# A minibinder on the helical face of a DUF5615 protein

The surface covered by this 90-residue minibinder is a largely helical face of a DUF5615 domain-containing protein from Alphaproteobacteria. Two segments, distant in sequence, formed it, mixing hydrophobic side chains with charged ones. All structures and binding effects described here were computed, and none was measured.

Target sequence: MKFLVDAQLPPGLCDWLREKGHEAIHVRDLGEQVFTDIRIAQILEAEQSILLSKDEDFVTLRLPDRFAFLWLRCGNISNRGLAAWLELEWVSVERRLDAGARFITLR

Starting binder: GLEELMKKFVEALPGDDPLVLPAIFVAIYRILKKKFGSEEKAIEVLEENRDKFLKIMAKLYRKFMANDNPFKLGSIIKSDEELIEVLKSV

Predicted starting complex, target first:
């Protein structure tokens, strides 16, 4: 699967996703300084990507049917806590994405 | 079940992070489940080798907390020589 990692998440999460067998890019690596919600939706559609973000603003968007939103409701946890939390949940997340879920929340 | 077993393993170890030790346990469990194709067998192996796995988990916790890259937890677990040897023996 292909992931787009939002600006508020650590870039090292892309390496973690690659180790899990996925493609990943962080928005900082796209060469743009500012991303609107519309621009993010365009990238997701063009790349058929899954958005990984803490930002609740994407919850209210109507995303195209061909991609998914993985909403991390983790608050202000350390990067180690985030990594551990993702290790706990990841098998379930992958199963749901493979089954066609378009909106997944992790708390 | 698996959740109760995880709690027993985590409670037996010193740690101040509520997520790291559970994550290590689940990663080891998944390796065993993939090896044996059975949740029941993976649980049995963990129970039968409790002291070995507890020692490994404590070492992996220390390795992870000392690592400068927090997203290397999975690779730290998969590359641990003592874990690899125990997995060969079961």
């Amino acid at each position: 699967m292909k992931f787009l990692v939002d600006a508020q998440l650590p870039p090292g999460l892309c390496d973690w996703l690659r180790e899990k067998g996925h493609e990943a890019i962080h928005v900082r690596d796209l060469g743009e300084q500012v991303f609107t919600d519309i621009r993010i939706a365009q990238i997701l559609e063009a790349e058929q990507s899954i958005l990984l973000s803490k930002d609740e603003d994407f919850v209210t968007l109507r995303l195209p049917d061909r991609f998914a939103f993985l909403w991390l409701r983790c608050g202000n946890i350390s990067n180690r806590g985030l990594a551990a939390w993702l290790e706990l949940e990841w098998v379930s997340v992958e199963r749901r994405l493979d089954a066609g879920a378009r909106f997944i929340t992790l708390r | 079940g698996l959740e109760e077993l995880m709690k027993k393993f985590v409670e037996a170890l010193p740690g101040d992070d509520p997520l790291v030790l559970p994550a290590i346990f689940v990663a080891i469990y998944r390796i065993l489940k993939k090896k044996f194709g059975s949740e029941e067998k993976a649980i049995e192996v963990l129970e039968e080798n409790r002291d070995k796995f507890l020692k490994i988990m404590a070492k992996l916790y220390r390795k992870f907390m000392a690592n400068d890259n927090p997203f290397k937890l999975g690779s730290i677990i998969k590359s641990d020589e003592e874990l690899i040897e125990v997995l060969k023996s079961v």

In the starting model, binder helix 2 and the nearby L19 lay along the target stretch from G81 to V91. The end of binder helix 3 met target R80, and the following loop reached across to target P10, G12, L13, W16 and E19. Each mutant of the binder was compared with the parent sequence, meaning the best design up to that point.

## 1. F64Y

F64Y, in helix 3, was predicted to be beneficial. Like phenylalanine, tyrosine packed against target R80 and hydrogen-bonded to it through the backbone, while binder L19 lost touch with target W85. An aromatic ring suits the flat guanidinium of arginine, but these contacts do not explain the gain from the hydroxyl. This mutant became the parent sequence.

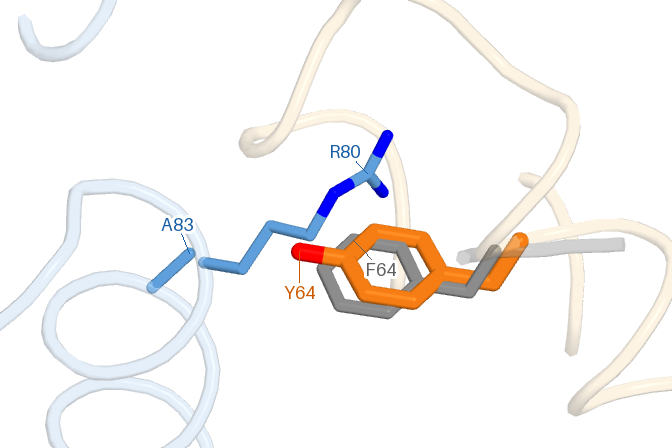
F64Y near target R80 and A83, with the old side chain gray, the new one orange and target residues blue. These views use one predicted model apiece and draw its polar contacts as dashes; the text goes by what most predictions agree on, which may be fewer bonds.

## 2. A23G

Predicted affinity fell sharply with A23G in helix 2. The alanine had rested on target A84 and L88, and without it no reliable pose emerged. Glycine probably cost both a snug methyl contact and some helix stability.

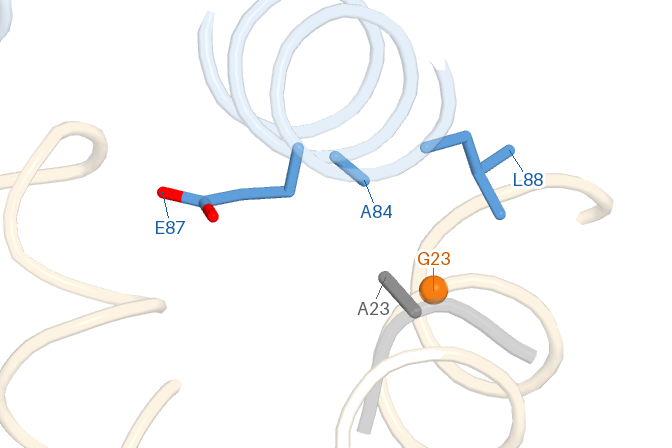
A23G beside target A84, E87 and L88.

## 3. Y64D/K72R

Y64D/K72R was predicted to be strongly deleterious. The helix 3 tyrosine had lain against target R80, and the loop lysine had formed a salt bridge with target E19. Although both replacements offered complementary charges, the mutant could not be placed with confidence. Losing the ring is a plausible cause, but the two effects cannot be separated.

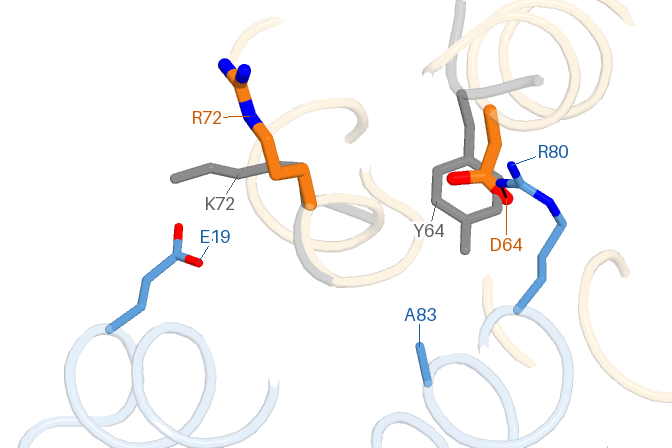
Y64D/K72R with target E19, R80 and A83.

## 4. Y64R

Y64R was predicted to bind much worse. The tyrosine's packing on target R80 gave way to an uncertain pose. A flexible cation presumably made a poor substitute for a ring beside another arginine.

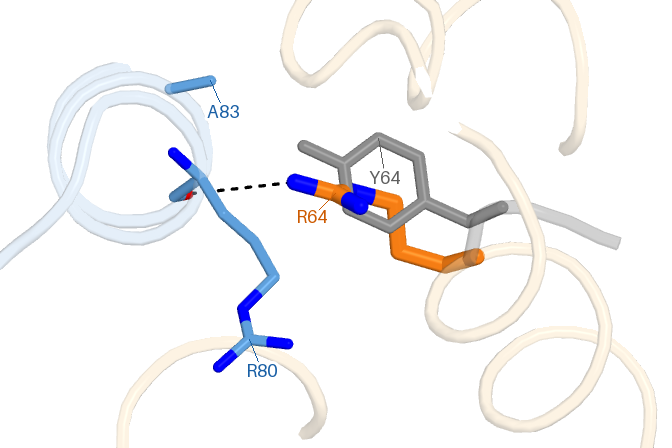
Y64R next to target R80 and A83.

## 5. L19D/Y64L

The modelled interface deteriorated badly with L19D/Y64L. Binder L19, in a loop, had covered target G81, and Y64 had engaged target R80; the mutant found no convincing pose. Either a carboxylate on a nonpolar contact or the loss of aromaticity could have been responsible.

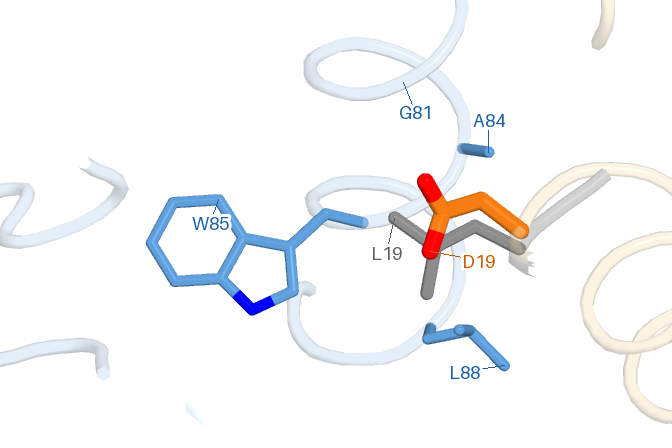
L19D, overlaid on the earlier pose, with target G81, A84, W85 and L88.

## 6. D68R

D68R, in the loop after helix 3, was predicted to destabilize the complex severely. The aspartate had only grazed target R80, so direct contacts hardly explain why the pose became unreliable. Reversing the charge may have introduced repulsion or disturbed the loop.

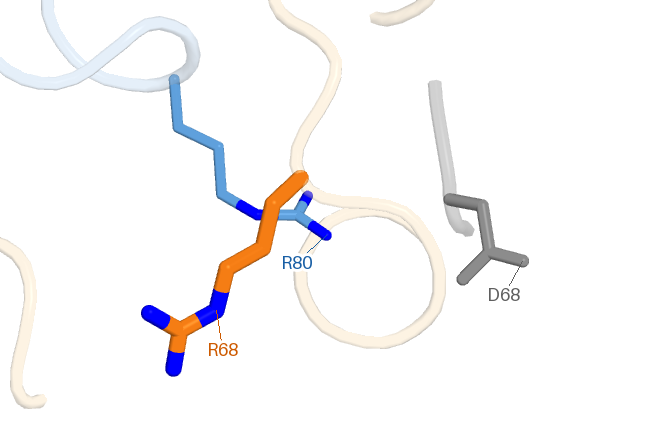
D68R near target R80, superposed on the earlier pose.

## 7. L19I

With L19I, predicted affinity fell. Leucine had sat over target G81, whereas isoleucine touched target A84 and W85 instead. The two are equally large and similarly greasy, which suggests that shape mattered at this loop position.

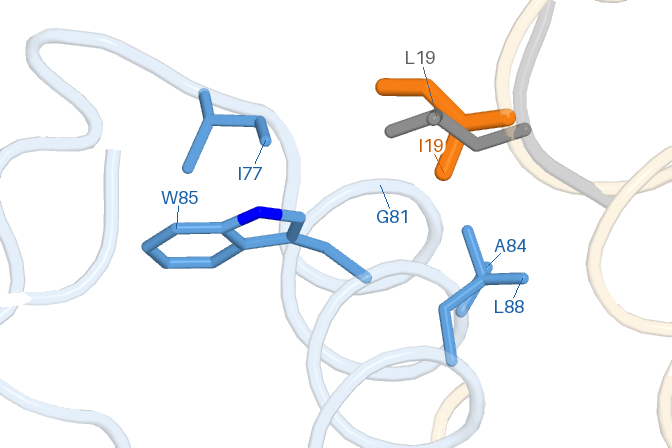
L19I among target I77, G81, A84, W85 and L88.

## 8. P70W

P70W was predicted to be highly deleterious. The loop proline had nestled against target N79 and R80, and tryptophan left no dependable binding mode. The indole may have been too bulky, or the loop may have needed proline's rigidity.

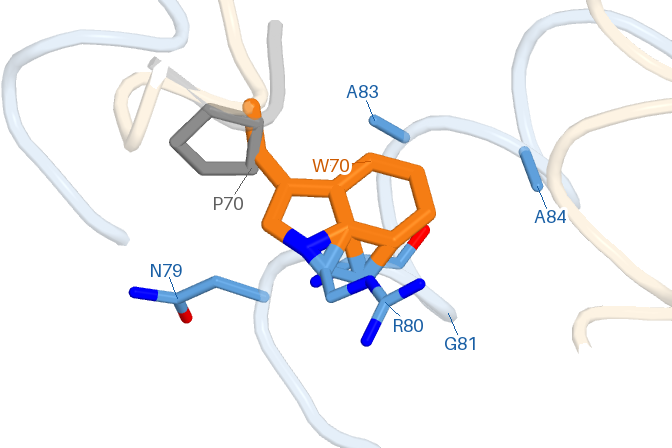
P70W facing target N79, R80, G81, A83 and A84.

## 9. F71Q

F71Q brought a large drop in predicted affinity. In the parent sequence, this loop phenylalanine occupied a pocket lined by target P10, G12, L13, W16 and A83. Glutamine gave no trustworthy pose, as might be expected of a polar amide in so nonpolar a site.

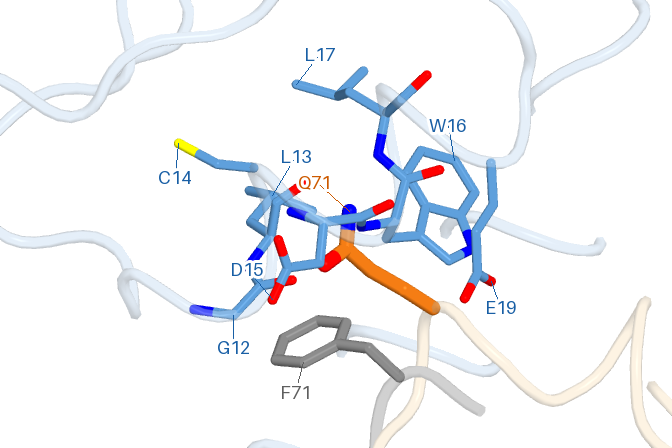
F71Q, placed on the earlier pose, with target G12, L13, W16 and their neighbours.

## 10. G74H

G74H, in helix 4, was predicted to bind worse. Glycine had scarcely reached target E87, while histidine packed on target E19 and K20 and hydrogen-bonded to the latter. Binder A23 and F71 also picked up target E87 and N79, respectively. However, binder R30 lost its hydrogen bonds to the target backbone, and binder L73 left target A84. The larger side chain seems to have won its contacts by shifting the rest of the interface.

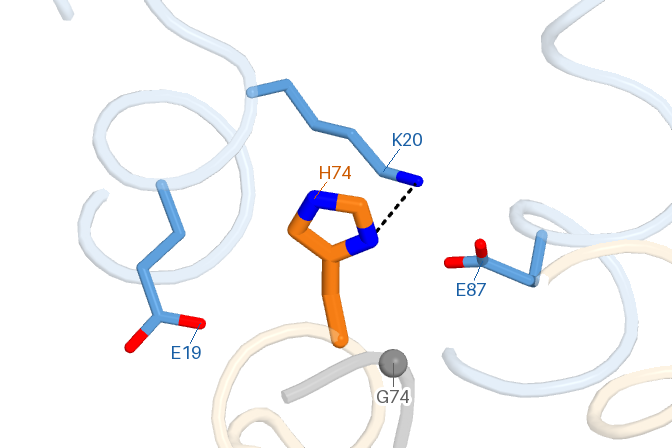
G74H with target E19, K20 and E87.

## 11. A23V/K72R

A23V/K72R was predicted to destabilize the complex substantially. Valine kept the alanine's contact with target A84 but lost target L88, and arginine only brushed target E19, where lysine had made a salt bridge. The hydrogen bonds from binder R30 to the target E87 backbone and from the binder M65 backbone to target R80 also disappeared. Crowding by valine is plausible, though neither mutation was tested alone.

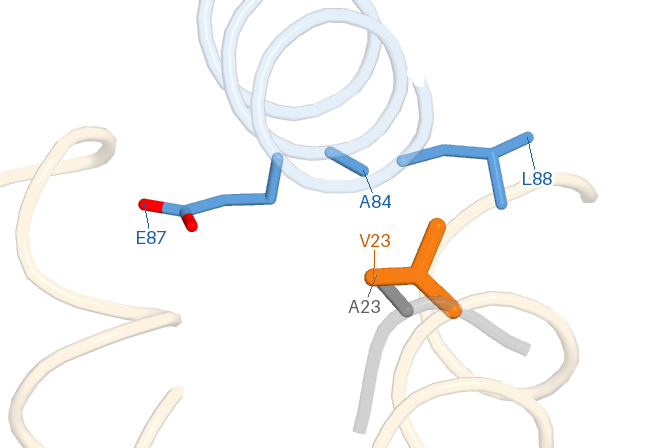
A23V against target A84, E87 and L88.

## 12. V26T/L73I

The modelled interface improved with V26T/L73I. In helix 2, threonine packed on target L88 as valine had. In helix 4, leucine had touched only target A84, but isoleucine spread across target A83, A84 and E87. Binder P22 also regained target L88, and binder F71 gained target N79. The broader packing makes isoleucine an attractive explanation, but the credit belongs to the pair, and both were carried forward.

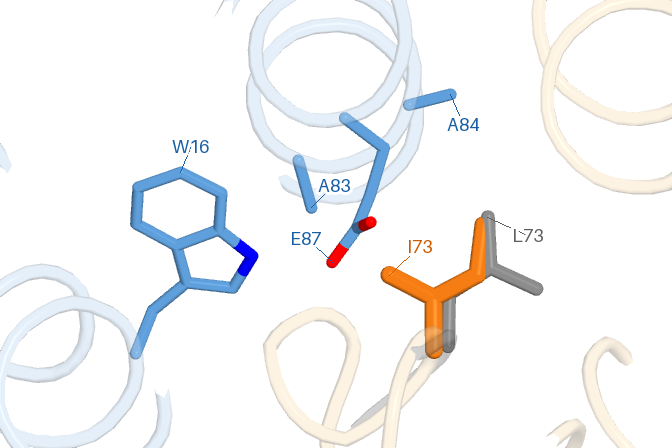
L73I with target W16, A83, A84 and E87.

## 13. M65V/F71L

M65V/F71L was predicted to bind far worse than the new parent sequence. M65, in helix 3, had packed on target R80 and hydrogen-bonded to it through the backbone, while F71 had filled the pocket by target W16. Both replacements were hydrophobic but smaller, and the resulting loss of a credible pose could have reflected either.

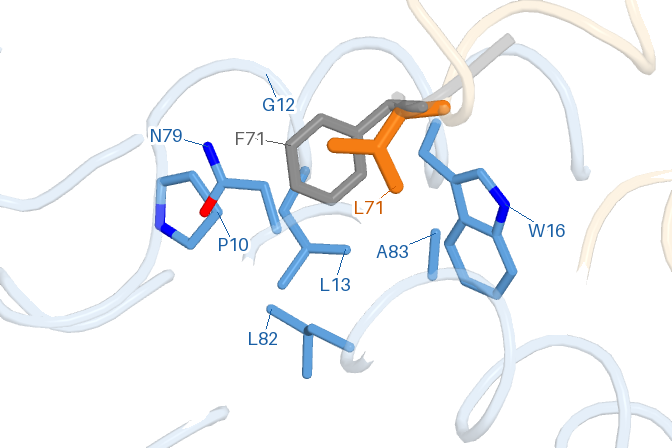
F71L amid target P10, G12, L13, W16, N79, L82 and A83.

## 14. L19P/P22R

Predicted affinity dropped steeply for L19P/P22R. Binder L19 had packed on target G81 and W85, and binder P22, in helix 2, on target L88. The new proline merely skimmed target A84, the arginine hardly met target L88, and binder I73 lost target A84. Together the mutations apparently loosened this hydrophobic patch, perhaps also by reshaping the backbone.

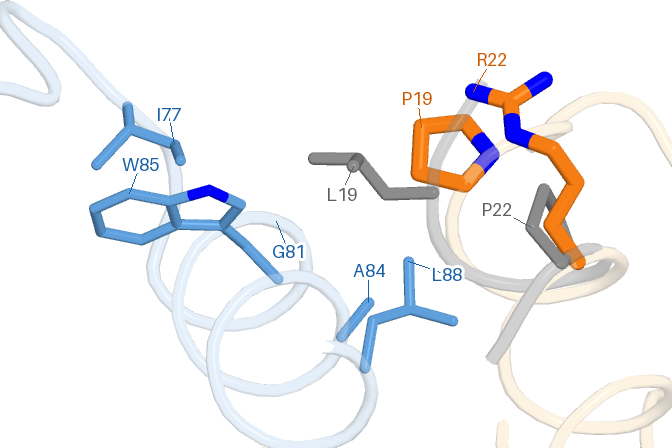
L19P/P22R with target I77, G81, A84, W85 and L88.

## 15. R30N

R30N, in helix 2, was predicted to stabilize the complex. Arginine had hydrogen-bonded to the backbone of target E87 and L88 and packed on target V91; asparagine kept only the packing. Binder A23 gained target E87, but it and binder P22 lost target L88, and the M65 backbone bond to target R80 went too. These contacts do not account for the improvement, although removing a positive charge in the vicinity of target R95 may have helped. R30N joined the parent sequence.

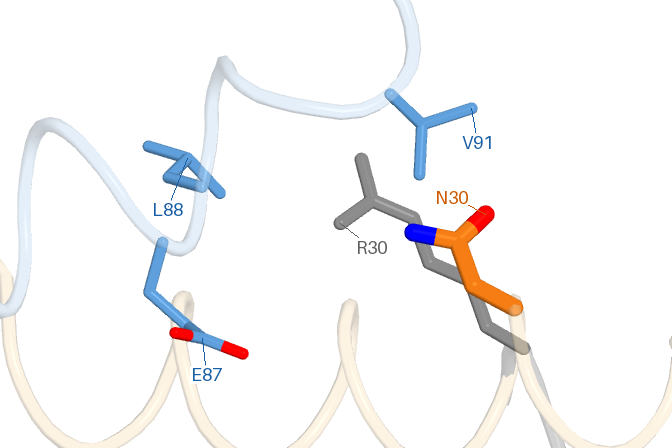
R30N beside target E87, L88 and V91.

## 16. Y64F/K72R

Y64F/K72R was predicted to be deleterious. Phenylalanine still packed on target R80, but the backbone hydrogen bond at position 64 was lost while that of binder M65 returned. Binder K72 by now had no persistent partner, and arginine made only glancing contact with target E19. The result agreed with the earlier preference for tyrosine, though K72R may have contributed.

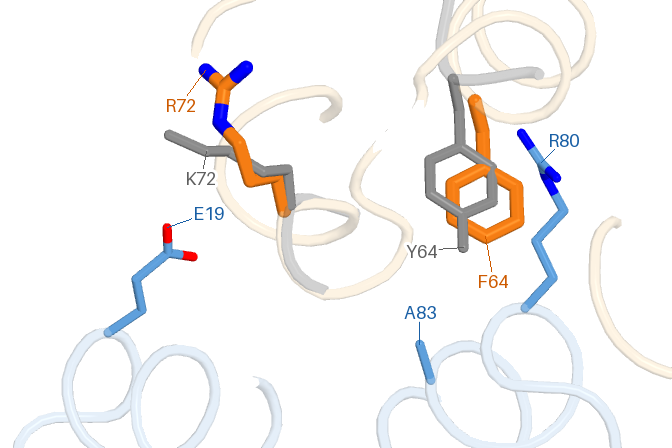
Y64F/K72R near target E19, R80 and A83.

## 17. F71S

The modelled interface deteriorated drastically with F71S. Phenylalanine had contacted target P10, G12, L13, W16, N79, L82 and A83, whereas serine supported no well-defined pose. So small and polar a side chain would presumably leave the pocket empty.

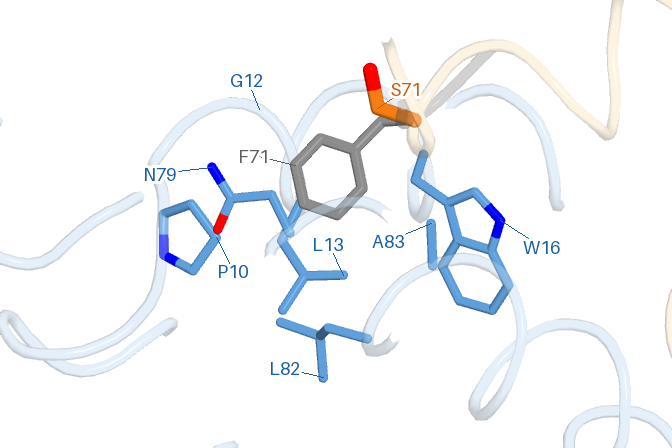
F71S, mapped onto the earlier pose, with target P10, G12, L13, W16, N79, L82 and A83.

## 18. F71L

F71L on its own was predicted to bind much worse. Leucine did not sustain a reliable pose in the phenylalanine's pocket, so this mutation could have sufficed for the result in mutant 13. Taken with glutamine and serine, it suggests that the site needs the size and flat face of a ring as well as hydrophobicity.

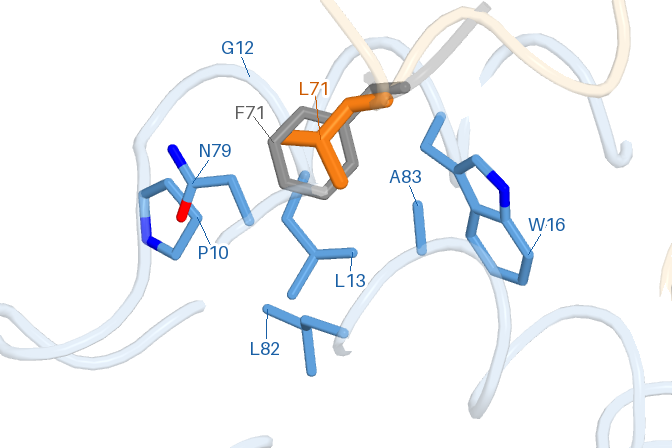
F71L alone, surrounded by target P10, G12, L13, W16, N79, L82 and A83.

## 19. M65H

M65H was predicted to destabilize the complex greatly. Methionine had packed on target R80, and with histidine the pose was unresolved. A rigid, polar imidazole probably could not follow the arginine's aliphatic stem as a flexible methionine can.

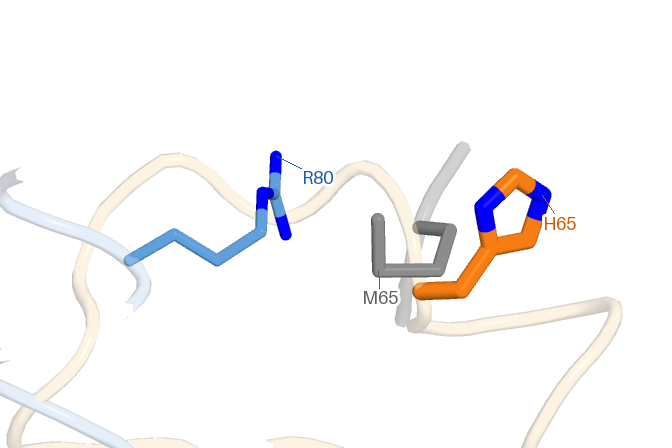
M65H by target R80, shown on the earlier pose.

## The final design

The best design was mutant 15, carrying V26T/R30N/F64Y/L73I. It was predicted to bind far better than the starting binder, with a confidently modelled interface.

Final binder: GLEELMKKFVEALPGDDPLVLPAIFTAIYNILKKKFGSEEKAIEVLEENRDKFLKIMAKLYRKYMANDNPFKIGSIIKSDEELIEVLKSV

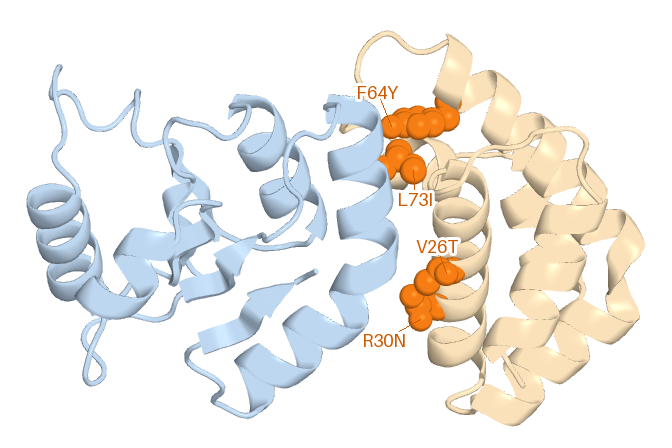
The final complex, with the target pale blue, the binder pale orange and side chains that differ from the start as orange spheres.

## What this target wants from a binder

The predictions favor phenylalanine at binder position 71, seated in the pocket around target L13, W16 and L82; smaller or polar replacements all fared poorly. Around target R80, they favor an aromatic residue at binder position 64, preferably tyrosine, together with methionine at 65, proline at 70 and a backbone hydrogen bond from binder N67. Arginine at binder position 64 or 68 is best avoided.

Along the target surface from G81 to V91, the models prefer closely fitted, modest side chains: binder leucine at 19, alanine at 23, asparagine at 30, and the jointly introduced threonine at 26 and isoleucine at 73. Glycine at binder position 23 and added bulk at 70 or 74 lowered predicted affinity, and extra hydrogen bonds were no guarantee of a gain. Binder K33 and K78 remained close to the like charges of target R95 and K20, respectively, and whether relieving those pairings would help was not tested.